Mutating a nanobody against holo-[acyl-carrier-protein] synthase

The nanobody covers a surface of bacterial holo-[acyl-carrier-protein] synthase made of helices, a short stretch of strand and a glycine-rich loop, where hydrophobic side chains lie among charged ones.

Target sequence: MTNIKGIGTDIVEIDRFKEAIERKGKSLLDRLFTEKEQQYCNKFKDPTIHLAARFAAKESVAKALGKGFGKTLSFLDIEIINDDTGKPNVYLSKKVIKEFKNPEILISISHSKTHAIAFATYCSSHNFSA

Starting binder sequence: QVQLQESGGGLVQAGGSLRLSCAASGTIVRDNPMGWYRQAPGKERELVAGINFLGQTNYADSVKGRFTISRDNAKNTVYLQMNSLKPEDTAVYYCAVATKNGSLYLPYYDYWGQGTQVTVSS

This is the structural model for those sequences.
Amino acid sequence: MTNIKGIGTDIVEIDRFKEAIERKGKSLLDRLFTEKEQQYCNKFKDPTIHLAARFAAKESVAKALGKGFGKTLSFLDIEIINDDTGKPNVYLSKKVIKEFKNPEILISISHSKTHAIAFATYCSSHNFSA
Amino acid sequence: QVQLQESGGGLVQAGGSLRLSCAASGTIVRDNPMGWYRQAPGKERELVAGINFLGQTNYADSVKGRFTISRDNAKNTVYLQMNSLKPEDTAVYYCAVATKNGSLYLPYYDYWGQGTQVTVSS
Repeated sequence: MTNIKGIGTDIVEIDRFKEAIERKGKSLLDRLFTEKEQQYCNKFKDPTIHLAARFAAKESVAKALGKGFGKTLSFLDIEIINDDTGKPNVYLSKKVIKEFKNPEILISISHSKTHAIAFATYCSSHNFSA
Repeated sequence: QVQLQESGGGLVQAGGSLRLSCAASGTIVRDNPMGWYRQAPGKERELVAGINFLGQTNYADSVKGRFTISRDNAKNTVYLQMNSLKPEDTAVYYCAVATKNGSLYLPYYDYWGQGTQVTVSS
């Protein structure tokens, strides 16, 4: 049925992530997140939890897409935006879509007060067709 | 200008330990992904261990549980503690840094050290 080509997971200590943001400020946020992502997360009382979760999600997607010294992925090649139901959706840059031939990426995110975790699957599109 | 200088290699008997050091200049180890690679004669360079700006680490399966990457931000230095060494760990070990924008999981390392020889006798 679905041919899973890769999976990835990542766990982030929220306090470590908070310390990095406090030290580096906006320059780090701009390296890791699009303006859309920053605006969405800033709607919450503690944006750090939601930012850490997106960091973990982006790392999970990168792990799921695979490894290689010739493959360069930036945090800004991956954008995580929640839809109206609250489900996080993954949007990939044109570069990544072309390189991986329109990959299907699904993610799941969970967090506690201390940690954020994400899981990603990478599937090739396939047709159940008739 | 980025420079990386490895040290701490040498000859050691199987089961022994070594600690490799990588002193960096022209870049800040705290802010950039750092890694250790190794290359045995006739083989491709392979990742051994990496560490990111959050202190998250990753390891090749062949070294998990035996090797530990760490850093000292005050000394701008990255370490590789190698325990329970085996003859197959014999290689030149290279330190590397990824200084280009926003690297994920397996970054593209753009600056490399000269390497330090590790030889593990049986």

All structures and outcomes here come from computational prediction, not measurement. Each mutant is built on the running best and compared with it. Target residues are always marked as such; all others belong to the binder, whose binding loops are CDR1, CDR2 and CDR3.

1. Problem: Does Y108S weaken the interaction with the target? Solution: No, the predicted interaction tightens. In CDR3, Y108 only grazes target F69, whereas serine rests against target T72. Elsewhere, Q56 gains a hydrogen bond to target D10, and N101 bonds to target R31 and S74. Removing the ring may let the loop settle differently. Y108S is carried forward.

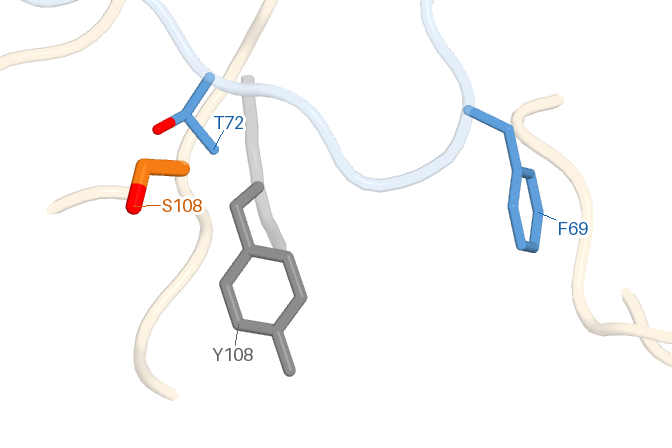
Y108S beside target F69 and T72, with the old side chain gray, the new one orange and target residues blue. Dashes in these pictures mark polar contacts in a single prediction; the text follows the consensus of the predictions, so the two can differ.

2. Problem: Could Q56R/N101S weaken the interaction? Solution: Yes, it is predicted to weaken greatly. In CDR2, R56 turns a hydrogen bond with target D10 into a salt bridge. However, S101 leaves target S74 for target F69, while S103 and L104 lose backbone hydrogen bonds to target L73 and E59. This CDR3 rearrangement may outweigh the charge pairing, though neither mutation can be blamed alone.

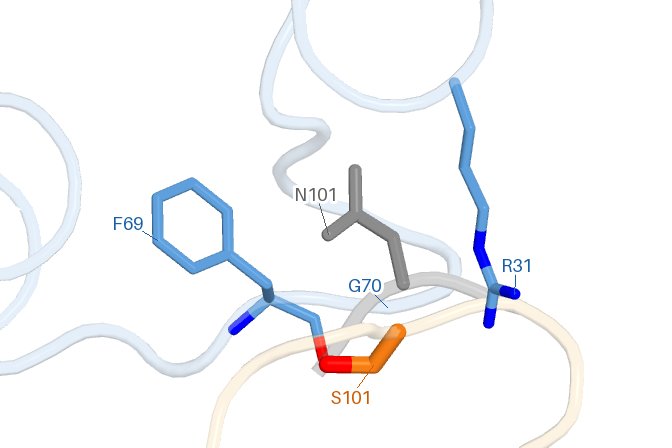
N101S near target R31, F69 and G70, with the old binder laid onto the new pose.

3. Problem: Is S103R/Y105K/L106R a gain, a loss or a wash? Solution: A large predicted loss. In the running best, S103 hydrogen-bonds to target E59, Y105 lies against target E59, A62 and K63, and L106 nestles among target residues including L65 and L73. The mutant cannot be placed reliably. Long cationic side chains plausibly fit poorly at this close, partly nonpolar surface.

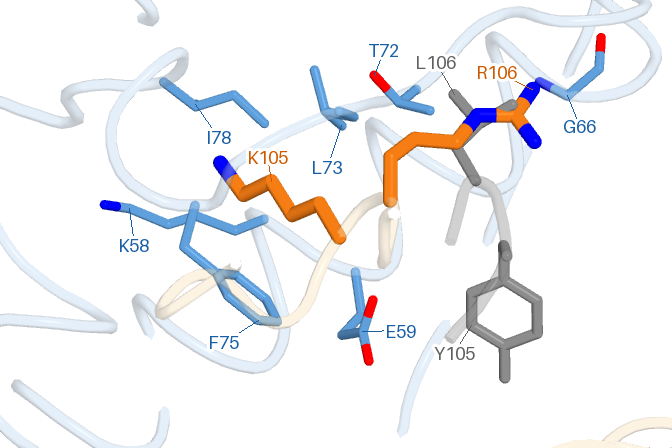
L106R and Y105K on the earlier pose, near target K58, E59, T72 and L73.

4. Problem: Is R30F/D31E/Y105L expected to enhance or reduce affinity? Solution: It is expected to reduce it sharply. In CDR1, R30 originally touches target R23, and D31 forms salt bridges with target R23 and K24. Glutamate keeps the charge but lengthens its reach, while Y105L removes an aromatic ring from CDR3. With no dependable pose for the mutant, the cause stays open.

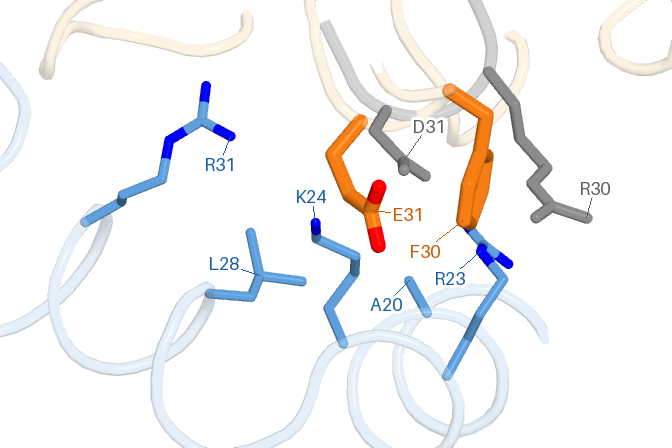
D31E and R30F on the earlier pose, near target A20, R23 and K24.

5. Problem: Is the interaction likely to be reinforced by N101S/G102L? Solution: Yes, the prediction is a reinforcement. G102 has no side chain to offer, but leucine reaches target L28, R31 and L32. The pose shifts: S101 hydrogen-bonds to the backbone of target F69, and Y105 spreads onto target G66, K67 and G68. Covering the target's leucines plausibly helps, although G102L is not tested alone. Both mutations are kept.

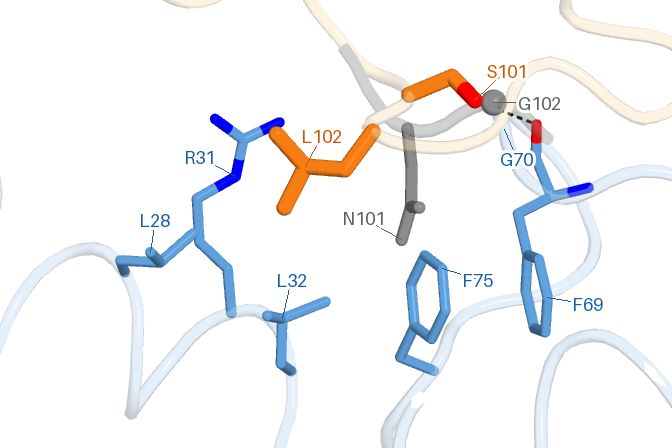
N101S and G102L near target L28, R31, L32 and F69, with the old binder laid onto the new pose.

6. Problem: Should we expect R30W/K100T to bind worse than the running best? Solution: Yes, it is predicted to bind far worse. W30 still touches target R23 and removes the neighboring like charge, while T100, like the lysine, only skims target G70. The damage may be indirect, since L54 loses target F55, Y105 loses target A62, and Q56 loses its hydrogen bond to the backbone of target I11.

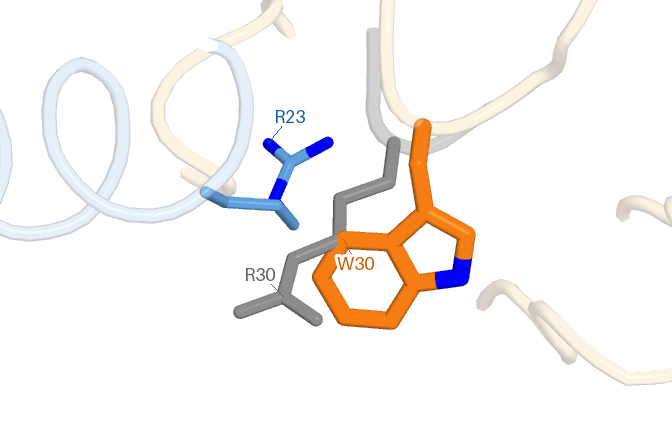
R30W beside target R23.

7. Problem: Does R30E/S103T/Y105L weaken the interaction? Solution: Yes, the modelled interaction is much weaker. E30 makes a salt bridge with target R23, and T103 preserves the hydrogen bond to target E59. Yet T103 no longer touches target F69, and L105 gives up target G66. Poorer coverage of the target loop may matter, but these modest changes hardly explain so large a loss.

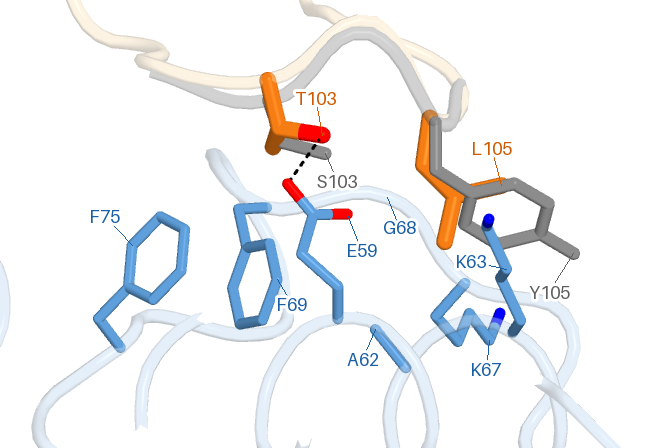
Y105L and S103T near target E59, A62, K63, F69 and F75.

8. Problem: Could R30Q/F53M weaken the interaction? Solution: Yes, weakening is predicted. Q30 adds a backbone hydrogen bond to target R23. In CDR2, methionine retains the contacts of F53 with target A20 and L28 but misses target F55, and L54 loses its backbone hydrogen bond to target R16. A flexible chain may fill this hydrophobic patch less well than a flat ring.

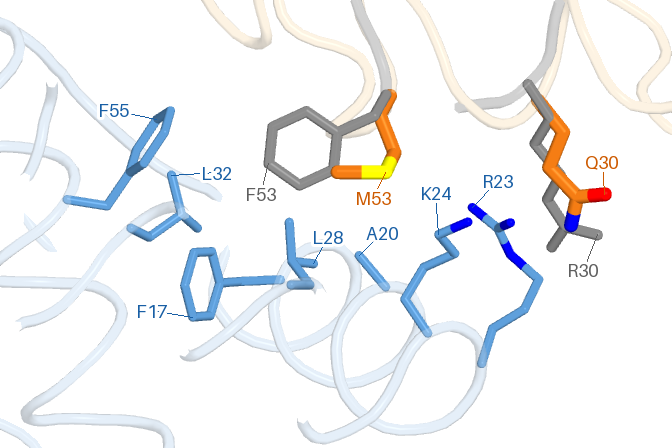
F53M and R30Q near target A20, R23, L28 and F55.

9. Problem: Is P33I/N58L/A98D a gain, a loss or a wash? Solution: A predicted loss. These positions, one in each CDR, make no lasting target contact before or after. Still, S101 loses its hydrogen bond to target F69 and Y105 slips off target G68, suggesting that residues behind the interface help shape the loops.

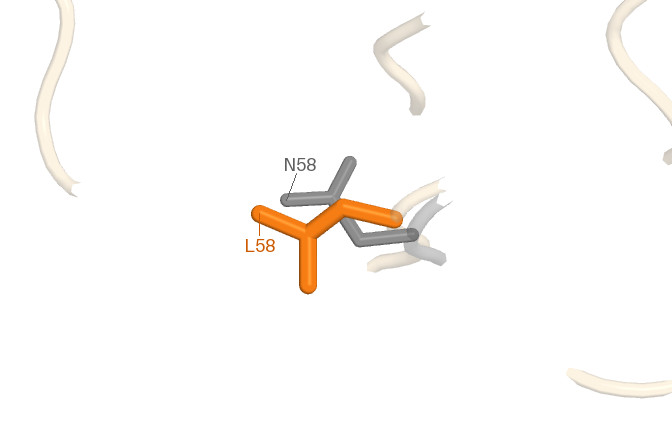
N58L, with no target residue close enough to draw.

10. Problem: Is S103H/Y105F expected to enhance or reduce affinity? Solution: A steep reduction is expected. H103 keeps the hydrogen bond to target E59 and touches more of the target, but it and S101 both lose hold of target F69. Lacking the hydroxyl, F105 retains target K63 and G66 but loses target A62, K67 and G68. Bulk at 103, the altered ring, or both may unseat CDR3.

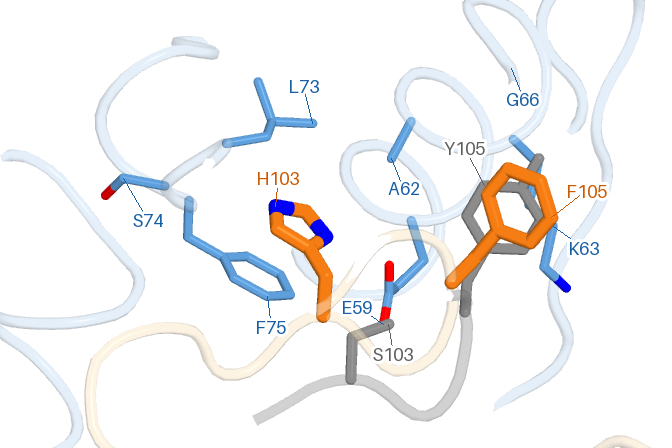
S103H and Y105F near target E59, A62, K63, G66 and F75.

11. Problem: Is L54N/L106I likely to reinforce the interaction? Solution: No, it is predicted to undermine it badly. L54 lies against target R16, F17 and F55, whereas polar asparagine turns to the backbone of target I11 and E13. I106 gains packing against target A62, F69 and F75, but the pose shifts, parting D31 from target K24 and F53 from target L28. The new contacts apparently cannot replace the hydrophobic fit of CDR2.

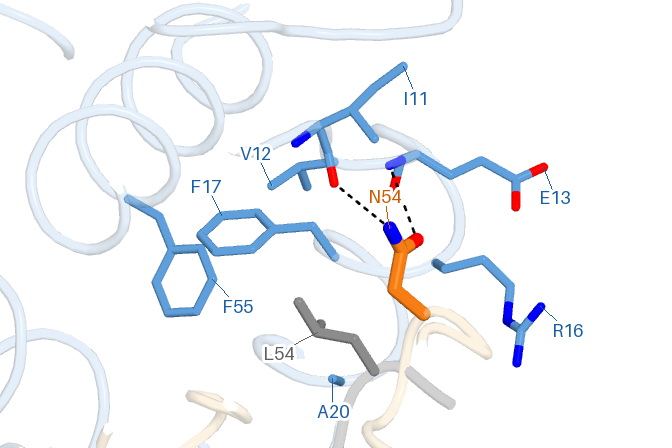
L54N near target I11, E13, R16, F17 and F55.

12. Problem: Is R30N/F53R expected to bind worse than the running best? Solution: Yes, far worse in the prediction. R30 had touched target R23, and F53 had sat among target A20, L28 and F55. No trustworthy pose emerges, but putting a charged arginine into that nonpolar patch is a plausible cause.

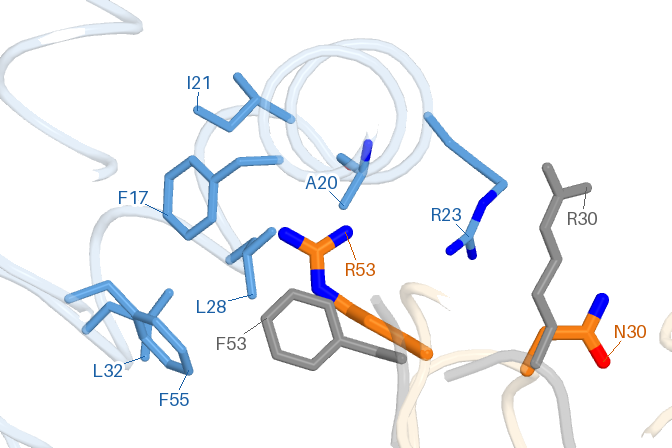
F53R and R30N on the earlier pose, near target A20, R23, L28 and F55.

13. Problem: Does N52D/Q56R/T99R weaken the interaction? Solution: No, the computed interaction tightens. R56 keeps glutamine's hydrogen bond to the backbone of target I11 and adds salt bridges with target D10 and E59. R99 makes a backbone hydrogen bond to target R31, which threonine only brushed, while position 52 still has no steady contact. Q56R also appears in mutant 2, where it pairs only with target D10, so its value may depend on context. All three mutations join the running best.

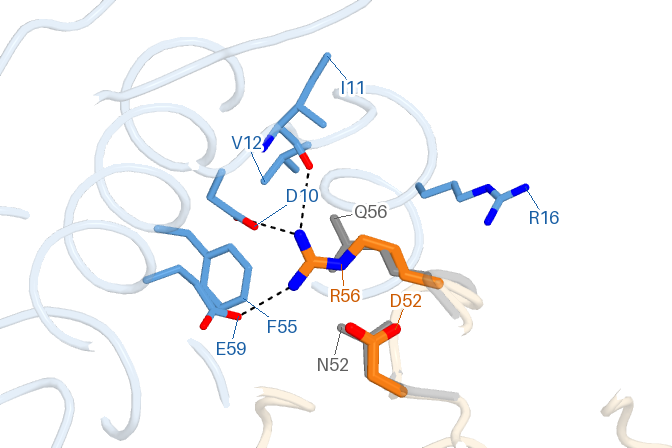
Q56R and N52D near target D10, I11 and E59.

14. Problem: Could S108M weaken the interaction? Solution: Unlikely; it is predicted to stay similar. In the current pose S108 has no consistent contact, and methionine reaches target G70 and K71. This added packing seems to be worth little, and serine stays.

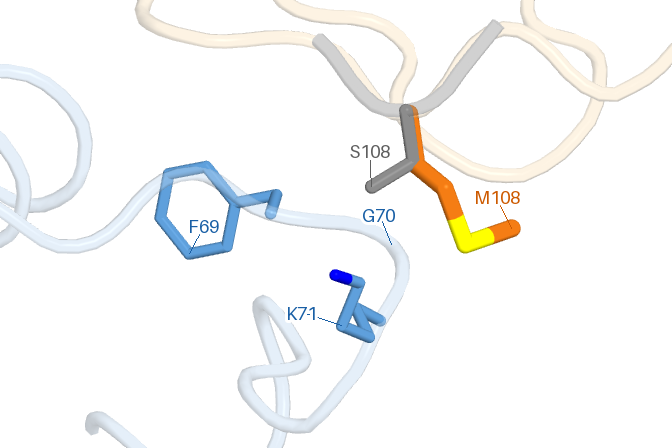
S108M beside target F69, G70 and K71.

15. Problem: Is R30K/L54I a gain, a loss or a wash? Solution: A computed loss. K30 keeps the positive charge and adds a backbone hydrogen bond to target R23. I54 still touches target F17 but loses target F55 and the backbone hydrogen bond to target R16. Isoleucine branches nearer the backbone than leucine, so shape may matter here alongside hydrophobicity.

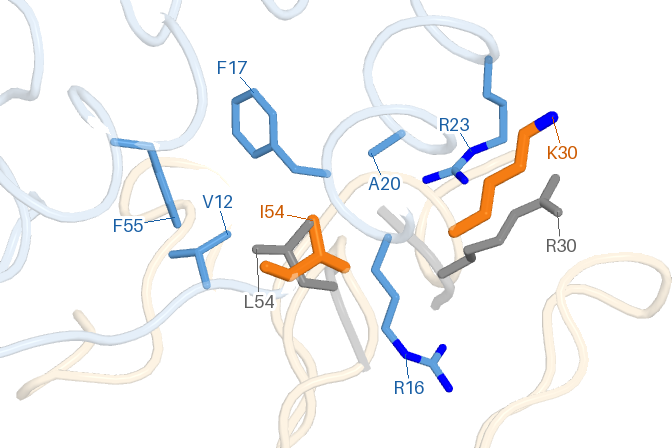
L54I and R30K near target R16, F17, R23 and F55.

16. Problem: Is Y105H expected to enhance or reduce affinity? Solution: It is expected to reduce it. Histidine stays against target A62 and K63, but trades packing along target G66, K67 and G68 for a hydrogen bond to the backbone of target K67. This lone mutation suggests that tyrosine's broader ring is worth more than the polar contact.

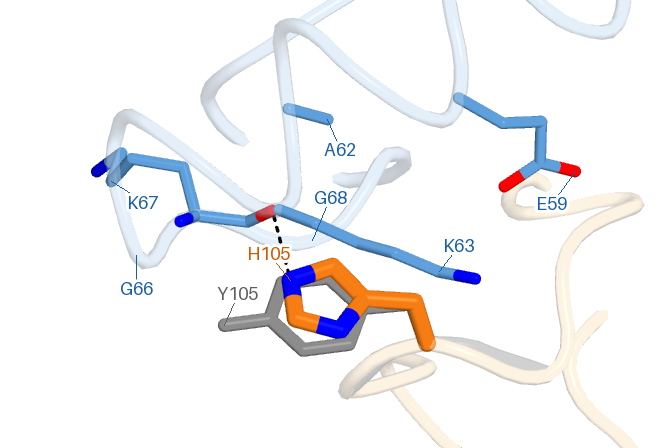
Y105H near target A62, K63, G66, K67 and G68.

17. Problem: Is D31E/F53Y/S101E likely to reinforce the interaction? Solution: No, it is predicted to be severely undermined. The mutations alter the partner of target R23 and K24, add a hydroxyl beside nonpolar target A20, L28 and F55, and put a charge where serine bonds to the backbone of target F69. Any of these could hurt, and the mutant's placement is too uncertain to say which.

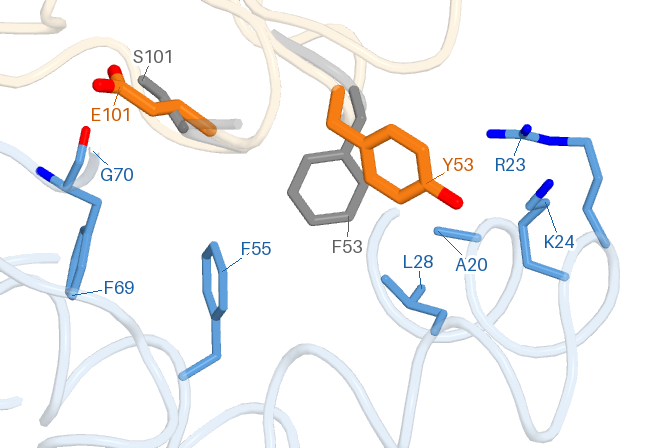
F53Y and S101E near target A20, L28, F55, F69 and G70.

18. Problem: Should we expect F53E/L106I/S108N to bind worse than the running best? Solution: Yes, predicted binding is far worse, and the model settles on no convincing pose. L106 only grazes target G68 and F69, and S108 has no steady partner. Suspicion therefore falls on the acid replacing F53 among target A20, L28 and F55, although it is not tested alone.

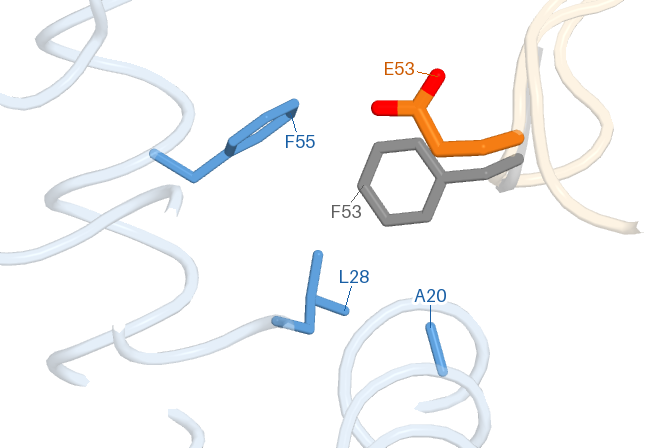
F53E on the earlier pose, near target A20, L28 and F55.

The overall best is mutant 13, carrying N52D/Q56R/T99R/N101S/G102L/Y108S. It is predicted to bind far better than the starting design, and its interface is modelled with confidence.

Final binder sequence: QVQLQESGGGLVQAGGSLRLSCAASGTIVRDNPMGWYRQAPGKERELVAGIDFLGRTNYADSVKGRFTISRDNAKNTVYLQMNSLKPEDTAVYYCAVARKSLSLYLPSYDYWGQGTQVTVSS

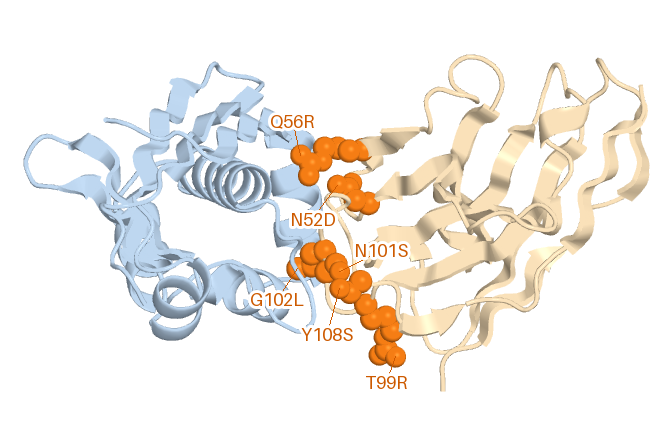
The whole final complex, with the target pale blue, the binder pale orange and side chains that differ from the start as orange spheres.

The predictions favor a hydrophobic center of well-fitting side chains: F53 against target A20, L28 and F55, L54 against target F17 and F55, and L102 against target L28 and L32. They also favor tyrosine at 105, spanning target A62, K63 and the glycine-rich loop, with small polar serines at 101 and 103 hydrogen-bonding to target F69 and E59. Complementary charges complete the interface, with D31 facing target R23 and K24, and R56 facing target D10 and E59.

The predictions disfavor polar, charged or reshaped side chains at 53 and 54, larger ones at 103, replacements for Y105, and tyrosine at 108 in the starting design. No mutant that replaces R30 improves, despite its nearness to positive target R23, and changes outside the contact surface can also cost. Most of these preferences are inferred from combined mutations, since only positions 105 and 108 are changed alone.